Q: The target is a signal recognition particle sequence from the Rhizobium/Agrobacterium group: MKPTLILAPLLMFATAVYAAPDKVSGQIAVQLGTVLAAEDFCGLTYDHKMIEAYIEKNVPADDMGFPSFLELMTSGRKAKQKRMTPSAKAAHCAQISRVAKANGFIR

The starting minibinder, 67 residues long, is: DPHKLIELTPEELAELVREILKEIMKARGEDEITEDAVYEALEIAFLNGVAITQDSVDYVLDKFLNN

Co-folded model of the target and the binder:
């Protein structure tokens, strides 16, 4: 038996730092990331306090995986925007504007 | 627990992503893997119950976009 068993506790600490969000929080990150990625793309300006309130309402405070996963989803949607035709962009931004207004991110 | 995500190693996630990418590229009629396709595959994996961590994402992005 070798002292390799001592390394297992250290690996457990490392994995705790990189925990994924739970399923519900991750679904919120997918939806919110789509809207956040479209702020500049659609020429919108969001109320940052309303975005904070949305997260506080819908995401548990102890979900340590949510912020990184939201950033990932936002980045992925920005990459997708690069492939949009002008007509696809117009349709997308019309829908984003309705969703943002419904959530109070814009007036 | 139906709310629990499936945890995969980065290598297992990369193999799942490869299978999803095959379907994405087939549907697009394209041969070249693009950044947006890799992100789409990661989202599909998550929506199908797979846990996505930053370390696994970094490995997957490197594997498919830098090779």
């Amino acid at each position: 038996m070798k002292p390799t068993l001592i390394l297992a506790p250290l690996l457990m600490f490392a994995t705790a730092v990189y925990a994924a969000p739970d399923k519900v929080s991750g679904q919120i990150a997918v939806q919110l990331g789509t809207v956040l990625a479209a702020e500049d793309f659609c020429g919108l300006t969001y109320d940052h306090k309303m975005i904070e309130a949305y997260i506080e309402k819908n995401v548990p405070a102890d979900d340590m995986g949510f912020p990184s996963f939201l950033e990932l989803m936002t980045s992925g949607r920005k990459a997708k925007q690069k492939r949009m035709t002008p007509s696809a962009k117009a349709a997308h931004c019309a829908q984003i504007s309705r969703v943002a207004k419904a959530n109070g991110f814009i007036r | 627990d139906p709310h629990k995500l499936i945890e995969l190693t980065p290598e297992e996630l990369a193999e799942l992503v490869r299978e999803i990418l095959k379907e994405i590229m087939k549907a697009r009629g394209e041969d070249e893997i693009t950044e947006d396709a890799v992100y789409e595959a990661l989202e599909i994996a998550f929506l199908n119950g797979v846990a996505i961590t930053q370390d696994s994402v970094d490995y997957v992005l490197d594997k498919f976009l830098n090779n």

Where do they meet?

A: All structures and outcomes here come from computation, not experiment. The binder's second helix lies against a mostly helical site, where target Val30, Phe69, Leu72 and Met73 offer hydrophobic surface and target Arg77 and Arg83 supply positive charge.

Q: Does the binder mutant with p.Glu35Arg and p.Glu43Asp bind more strongly than the start?

A: Binder Glu35 touches target Ala79; binder Glu43 rests against target Val30 and Met73 and salt-bridges Arg77. Predicted binding weakens greatly. No reliable pose emerges, so contacts cannot explain why.

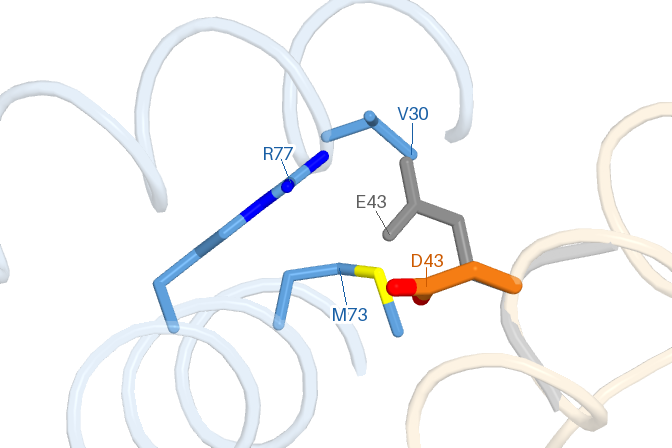
Binder p.Glu43Asp beside target Val30, Met73 and Arg77, with the old side chain gray, the new orange and target residues blue. The close-ups each come from a single predicted structure, whose polar contacts are dashed; the description keeps to bonds found in a majority of the models.

Q: Is p.Arg28Glu with p.Asp55Glu better, worse or the same?

A: Binder Arg28 sits near the like-charged target Arg83, and binder Asp55 against target Tyr18. The prediction is about the same, so the start remains the parent sequence. Glu28 has no lasting contact, and Glu55 only grazes target Tyr18.

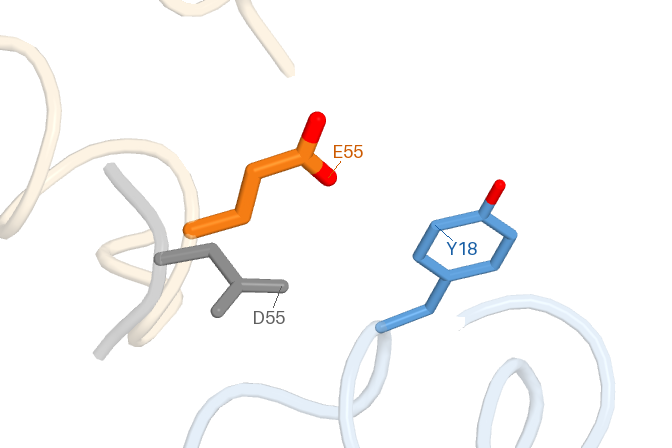
Binder p.Asp55Glu beside target Tyr18.

Q: Is binding impaired by p.Thr34Gln with p.Asp55Glu?

A: Binder Thr34, in a loop, grazes target Arg83; binder Asp55, in helix 3, meets target Tyr18. Predicted binding is greatly enhanced, making this the parent sequence. Gln34 hydrogen-bonds to target Arg83, Glu55 keeps the Tyr18 contact, and binder Glu35 gains a salt bridge to target Lys82. Glutamine's longer reach plausibly helps, though neither substitution is isolated.

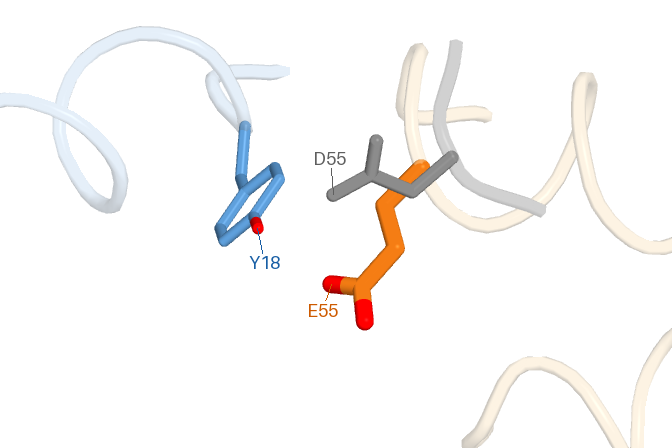
Binder p.Asp55Glu with target Tyr18.

Q: Do p.Tyr39Arg and p.Ala51Arg strengthen binding?

A: Binder Tyr39, in helix 2, covers target Leu72, Ser75 and Gly76; binder loop residue Ala51 brushes target Ala20. Modelled binding is far weaker, with no dependable pose. A charged group may suit that largely nonpolar patch poorly, but either arginine could be responsible.

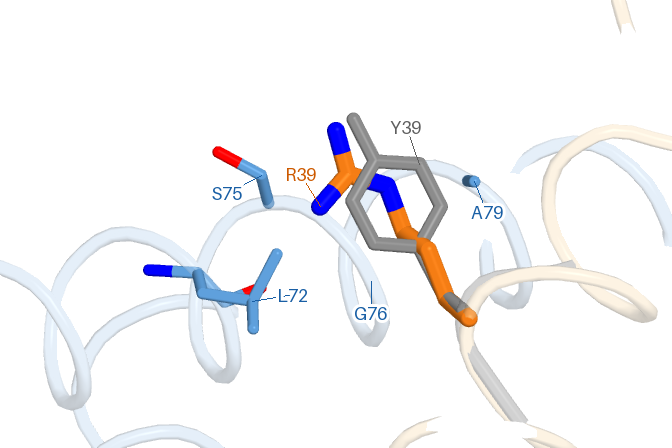
Binder p.Tyr39Arg beside target Leu72, Ser75, Gly76 and Ala79.

Q: How does p.Arg28Glu with p.Glu43Asp compare with the parent sequence?

A: Binder Arg28 neighbors target Arg83, while binder Glu43 pairs with target Arg77. The mutant is predicted to be far worse and cannot be placed reliably. Suspicion falls on Asp43, shared with the first mutant: it keeps the charge but may lack the reach.

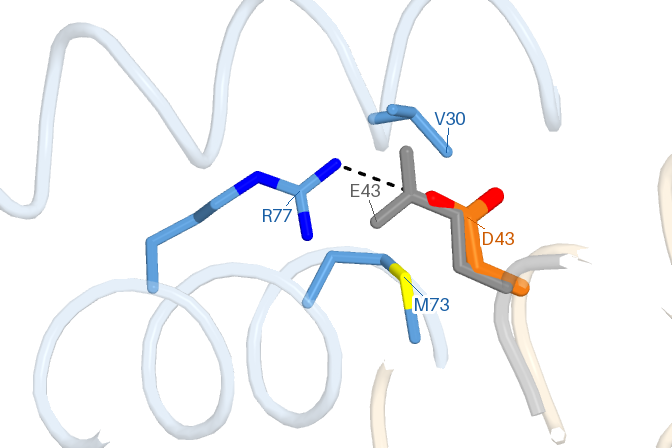
Binder p.Glu43Asp near target Val30, Met73 and Arg77.

Q: Does binding suffer with p.His3Trp and p.Tyr39Leu?

A: Binder His3 has no stable contact; binder Tyr39 lies across target Leu72, Ser75 and Gly76. Computed binding suffers badly, and the pose is uncertain. Perhaps leucine cannot replace a flat, hydroxyl-bearing ring, although Trp3 may contribute.

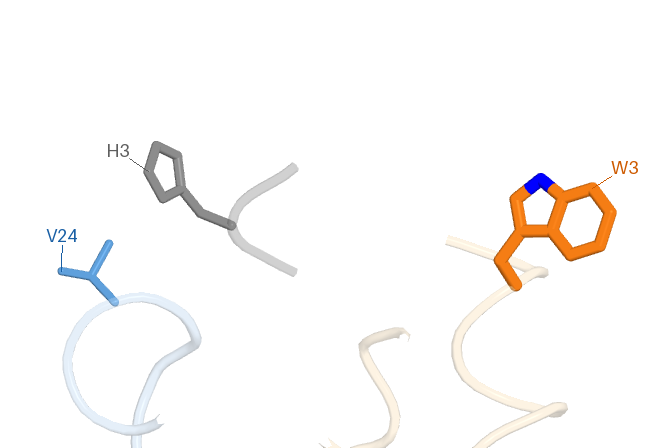
Binder p.His3Trp with target Val24.

Q: Is binding stronger with p.Glu35Asp and p.Phe46Glu?

A: Binder Glu35 meets target Ala79 and Lys82; binder Phe46 nestles among target Lys23, Gly26, Gln27, Val30 and Phe69. Much weaker binding is expected, without a trustworthy pose. Burying a carboxylate in place of that ring is probably costly, though Asp35 may matter too.

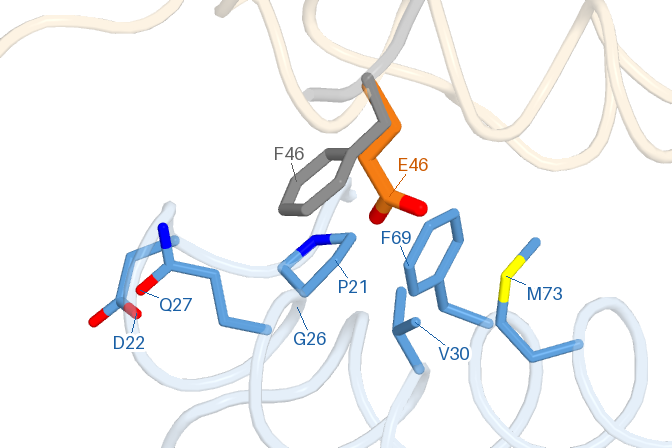
Binder p.Phe46Glu among target Gly26, Gln27, Val30 and Phe69.

Q: Is p.Leu5Tyr with p.Arg28Trp better, worse or unchanged?

A: Binder loop residue Leu5 touches target Lys23, and binder Arg28 lies near target Arg83. The prediction is far worse. Both new rings add bulk, but without a credible pose the cause stays open.

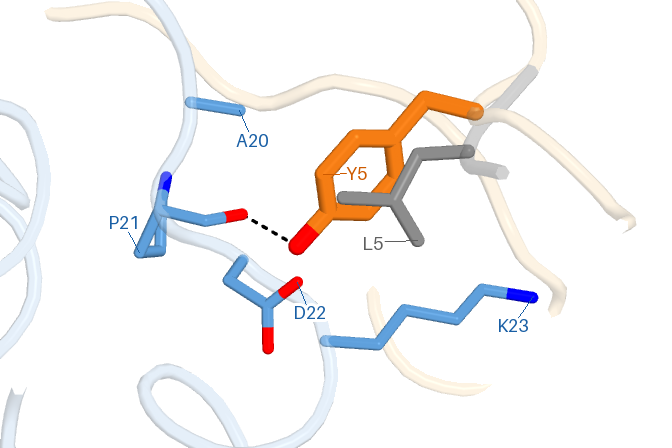
Binder p.Leu5Tyr beside target Ala20, Pro21, Asp22 and Lys23.

Q: Do p.Asp36Trp and p.Val57Leu impair binding?

A: Binder Asp36 contacts target Ala79 and Lys80 and salt-bridges Arg83; binder Val57 touches target Leu72. Modelled binding is severely impaired, with no settled placement. Either larger side chain might fit poorly.

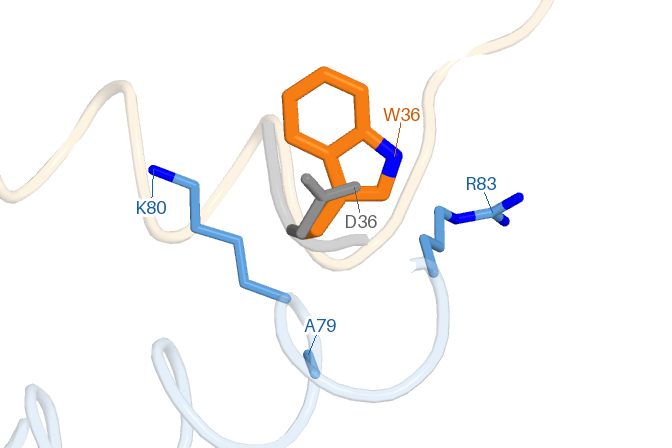
Binder p.Asp36Trp beside target Ala79, Lys80 and Arg83.

Q: Do p.Pro2Asn and p.Glu55Ser bring stronger binding?

A: Binder Pro2 has no consistent contact, while binder Glu55 leans on target Tyr18. Predicted binding weakens. Asn2 stays unengaged, Ser55 only skims target Val17 and Tyr18, and binder Phe46 loses target Val30. Serine may be too small to maintain the packing.

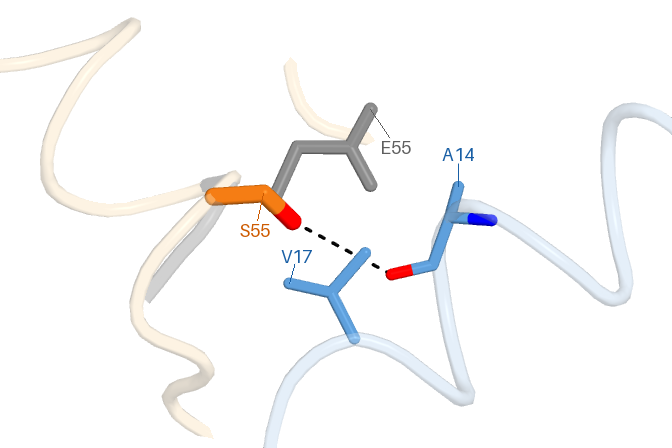
Binder p.Glu55Ser with target Ala14 and Val17.

Q: Where does p.Asp1Asn with p.Arg28Glu rank?

A: Binder Asp1 lacks a lasting contact; binder Arg28, in helix 1, is near target Arg83. Predicted binding about matches the parent sequence, which is kept. Asn1 remains free and Glu28 brushes target Arg83, suggesting that the like charges cost little.

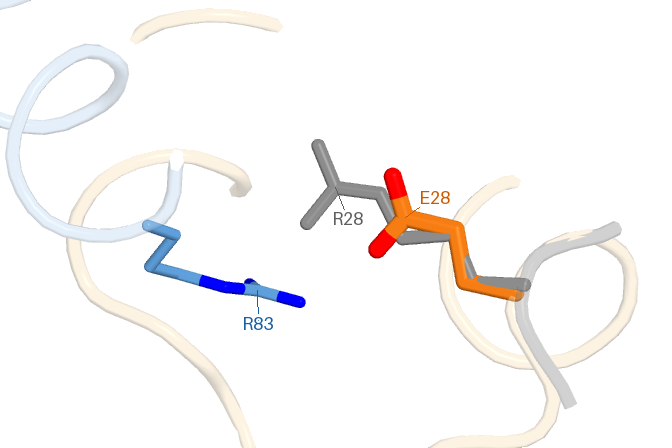
Binder p.Arg28Glu beside target Arg83.

Q: Is binding hurt by p.Glu43Ile and p.Thr53Gly?

A: Binder Glu43 engages target Val30, Met73 and Arg77; binder loop residue Thr53 touches target Tyr18. Yes, computed binding declines. Ile43 retains only target Met73, and Gly53 grazes target Ala19 and Ala20. The lost salt bridge and reduced packing may both count.

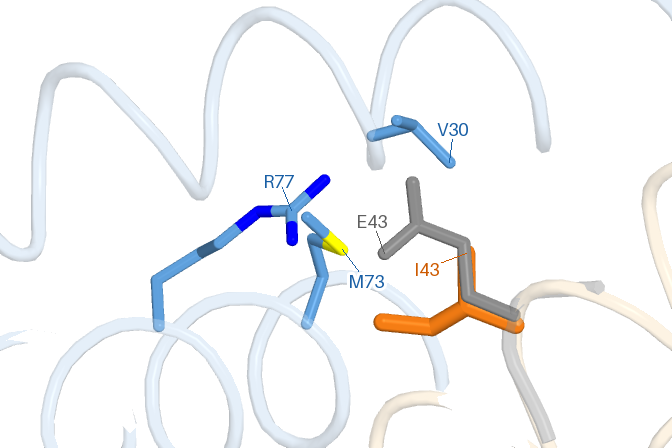
Binder p.Glu43Ile beside target Val30, Met73 and Arg77.

Q: Do p.Pro2Ser and p.Met25Arg tighten binding?

A: Neither binder Pro2 nor Met25, in helix 1, contacts the target steadily. Expected binding is about equal, and the parent sequence stays. Ser2 skims target Lys23, Arg25 finds no partner, and binder Leu42 gains contact with target Leu72 without evident benefit.

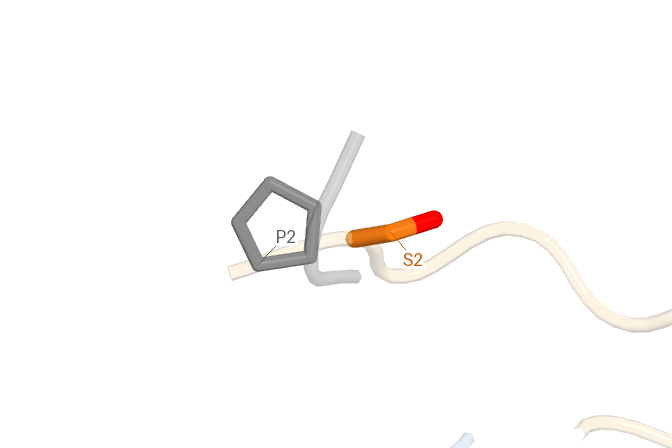
Binder p.Pro2Ser, with no target residue close enough to draw.

Q: Is p.Gln34Tyr with p.Glu43Val better, worse or the same?

A: Binder Gln34 hydrogen-bonds to target Arg83, and binder Glu43 salt-bridges target Arg77. The prediction is far worse. Tyr34 rests on target Arg83, and Val43 on target Phe69, Leu72 and Met73. The pose shifts: binder Asp36 loses packing against target Arg83, and binder Phe46 against target Lys23 and Gln27. The replaced polar links may help position the binder.

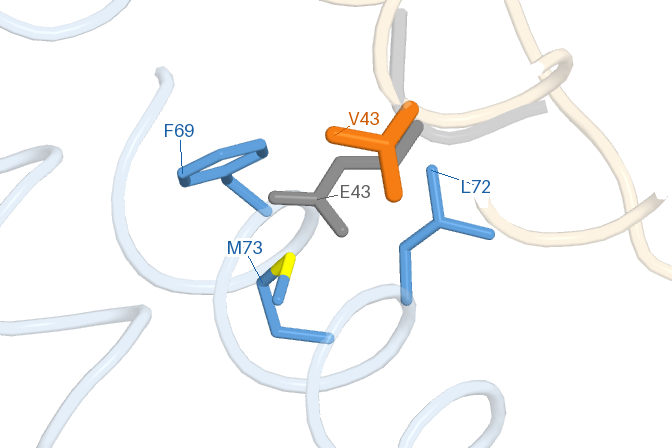
Binder p.Glu43Val beside target Phe69, Leu72 and Met73.

Q: Is binding impaired by p.Arg28Glu with p.Glu43Arg?

A: Binder Arg28 has a like-charged neighbor in target Arg83, and binder Glu43 an oppositely charged one in target Arg77. Yes, impairment is predicted. Glu28 now salt-bridges target Arg83, but Arg43, touching target Met73, sits close to Arg77, and binder Glu35 loses its bridge to target Lys82. Those costs seem to outweigh the gain.

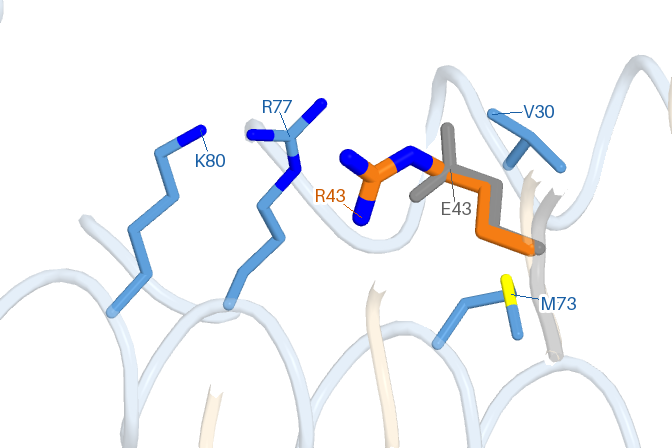
Binder p.Glu43Arg near target Val30, Met73, Arg77 and Lys80.

Q: Do p.Glu30Asp and p.Tyr39Phe give stronger binding?

A: Binder loop residue Glu30 salt-bridges target Arg83; binder Tyr39 covers target Leu72, Ser75 and Gly76. Modelled binding falls sharply. Phe39 keeps those contacts, whereas Asp30 scarcely reaches target Arg83. The shorter acid, the missing hydroxyl or both could be responsible.

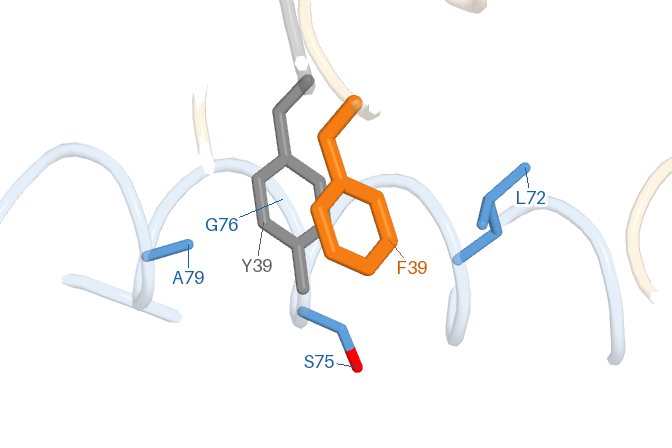
Binder p.Tyr39Phe beside target Leu72, Ser75, Gly76 and Ala79.

Q: How does p.Asp36Tyr with p.Val57Ala compare?

A: Binder Asp36, in helix 2, meets target Ala79, Lys80 and Arg83; binder Val57, in helix 3, meets target Leu72. The mutant is predicted to be far better and becomes the parent sequence. Tyr36 lies against target Ala79 and Arg83 without the salt bridge, and Ala57 still touches target Leu72.

Binder Leu42 and Thr53 gain target Leu72 and Ala19, respectively. Binder Arg28 now neighbors target Lys80 instead of Arg83, and binder Glu35 loses its bridge to target Lys82. A ring may suit arginine's flat face while alanine allows closer seating, but their contributions are not separated.

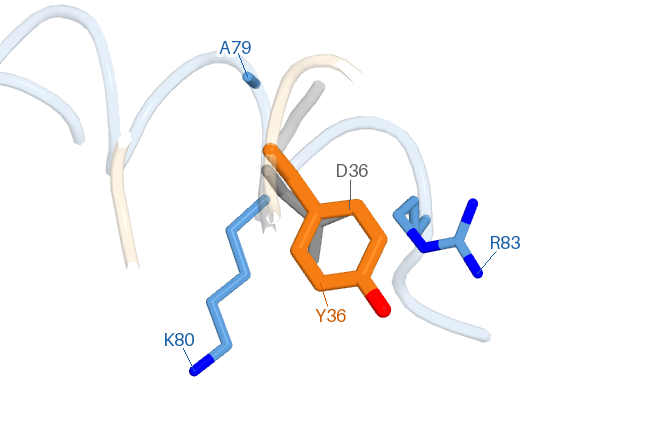
Binder p.Asp36Tyr beside target Ala79, Lys80 and Arg83.

Q: Which design ranks best overall?

A: The one carrying p.Thr34Gln, p.Asp36Tyr, p.Asp55Glu and p.Val57Ala, with a confidently modelled interface and far better predicted binding than the start: DPHKLIELTPEELAELVREILKEIMKARGEDEIQEYAVYEALEIAFLNGVAITQESADYVLDKFLNN

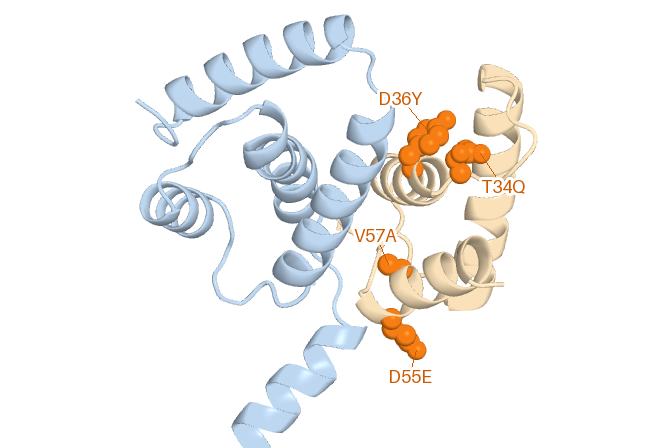
The whole complex, with the target pale blue, the binder pale orange and side chains differing from the start as orange spheres.

Q: What does this target want from a binder?

A: The predictions favor aromatic side chains along binder helix 2: Phe46 against target Val30 and Phe69, Tyr39 over target Leu72, and Tyr36 by target Arg83, the last paired with a small binder Ala57. They also favor polar side chains with reach: binder Glu43 for target Arg77, binder Glu30 and Gln34 for target Arg83, and binder Glu55 for target Tyr18. In the best design, the backbones of binder Gln54 and Glu55 also hydrogen-bond to that of target Val17.

They disfavor a shorter, hydrophobic or positive residue at binder position 43, an acid at 46, tryptophan at 36, and arginine, leucine or phenylalanine at 39. Because the substitutions come in pairs, each single-position preference remains an inference.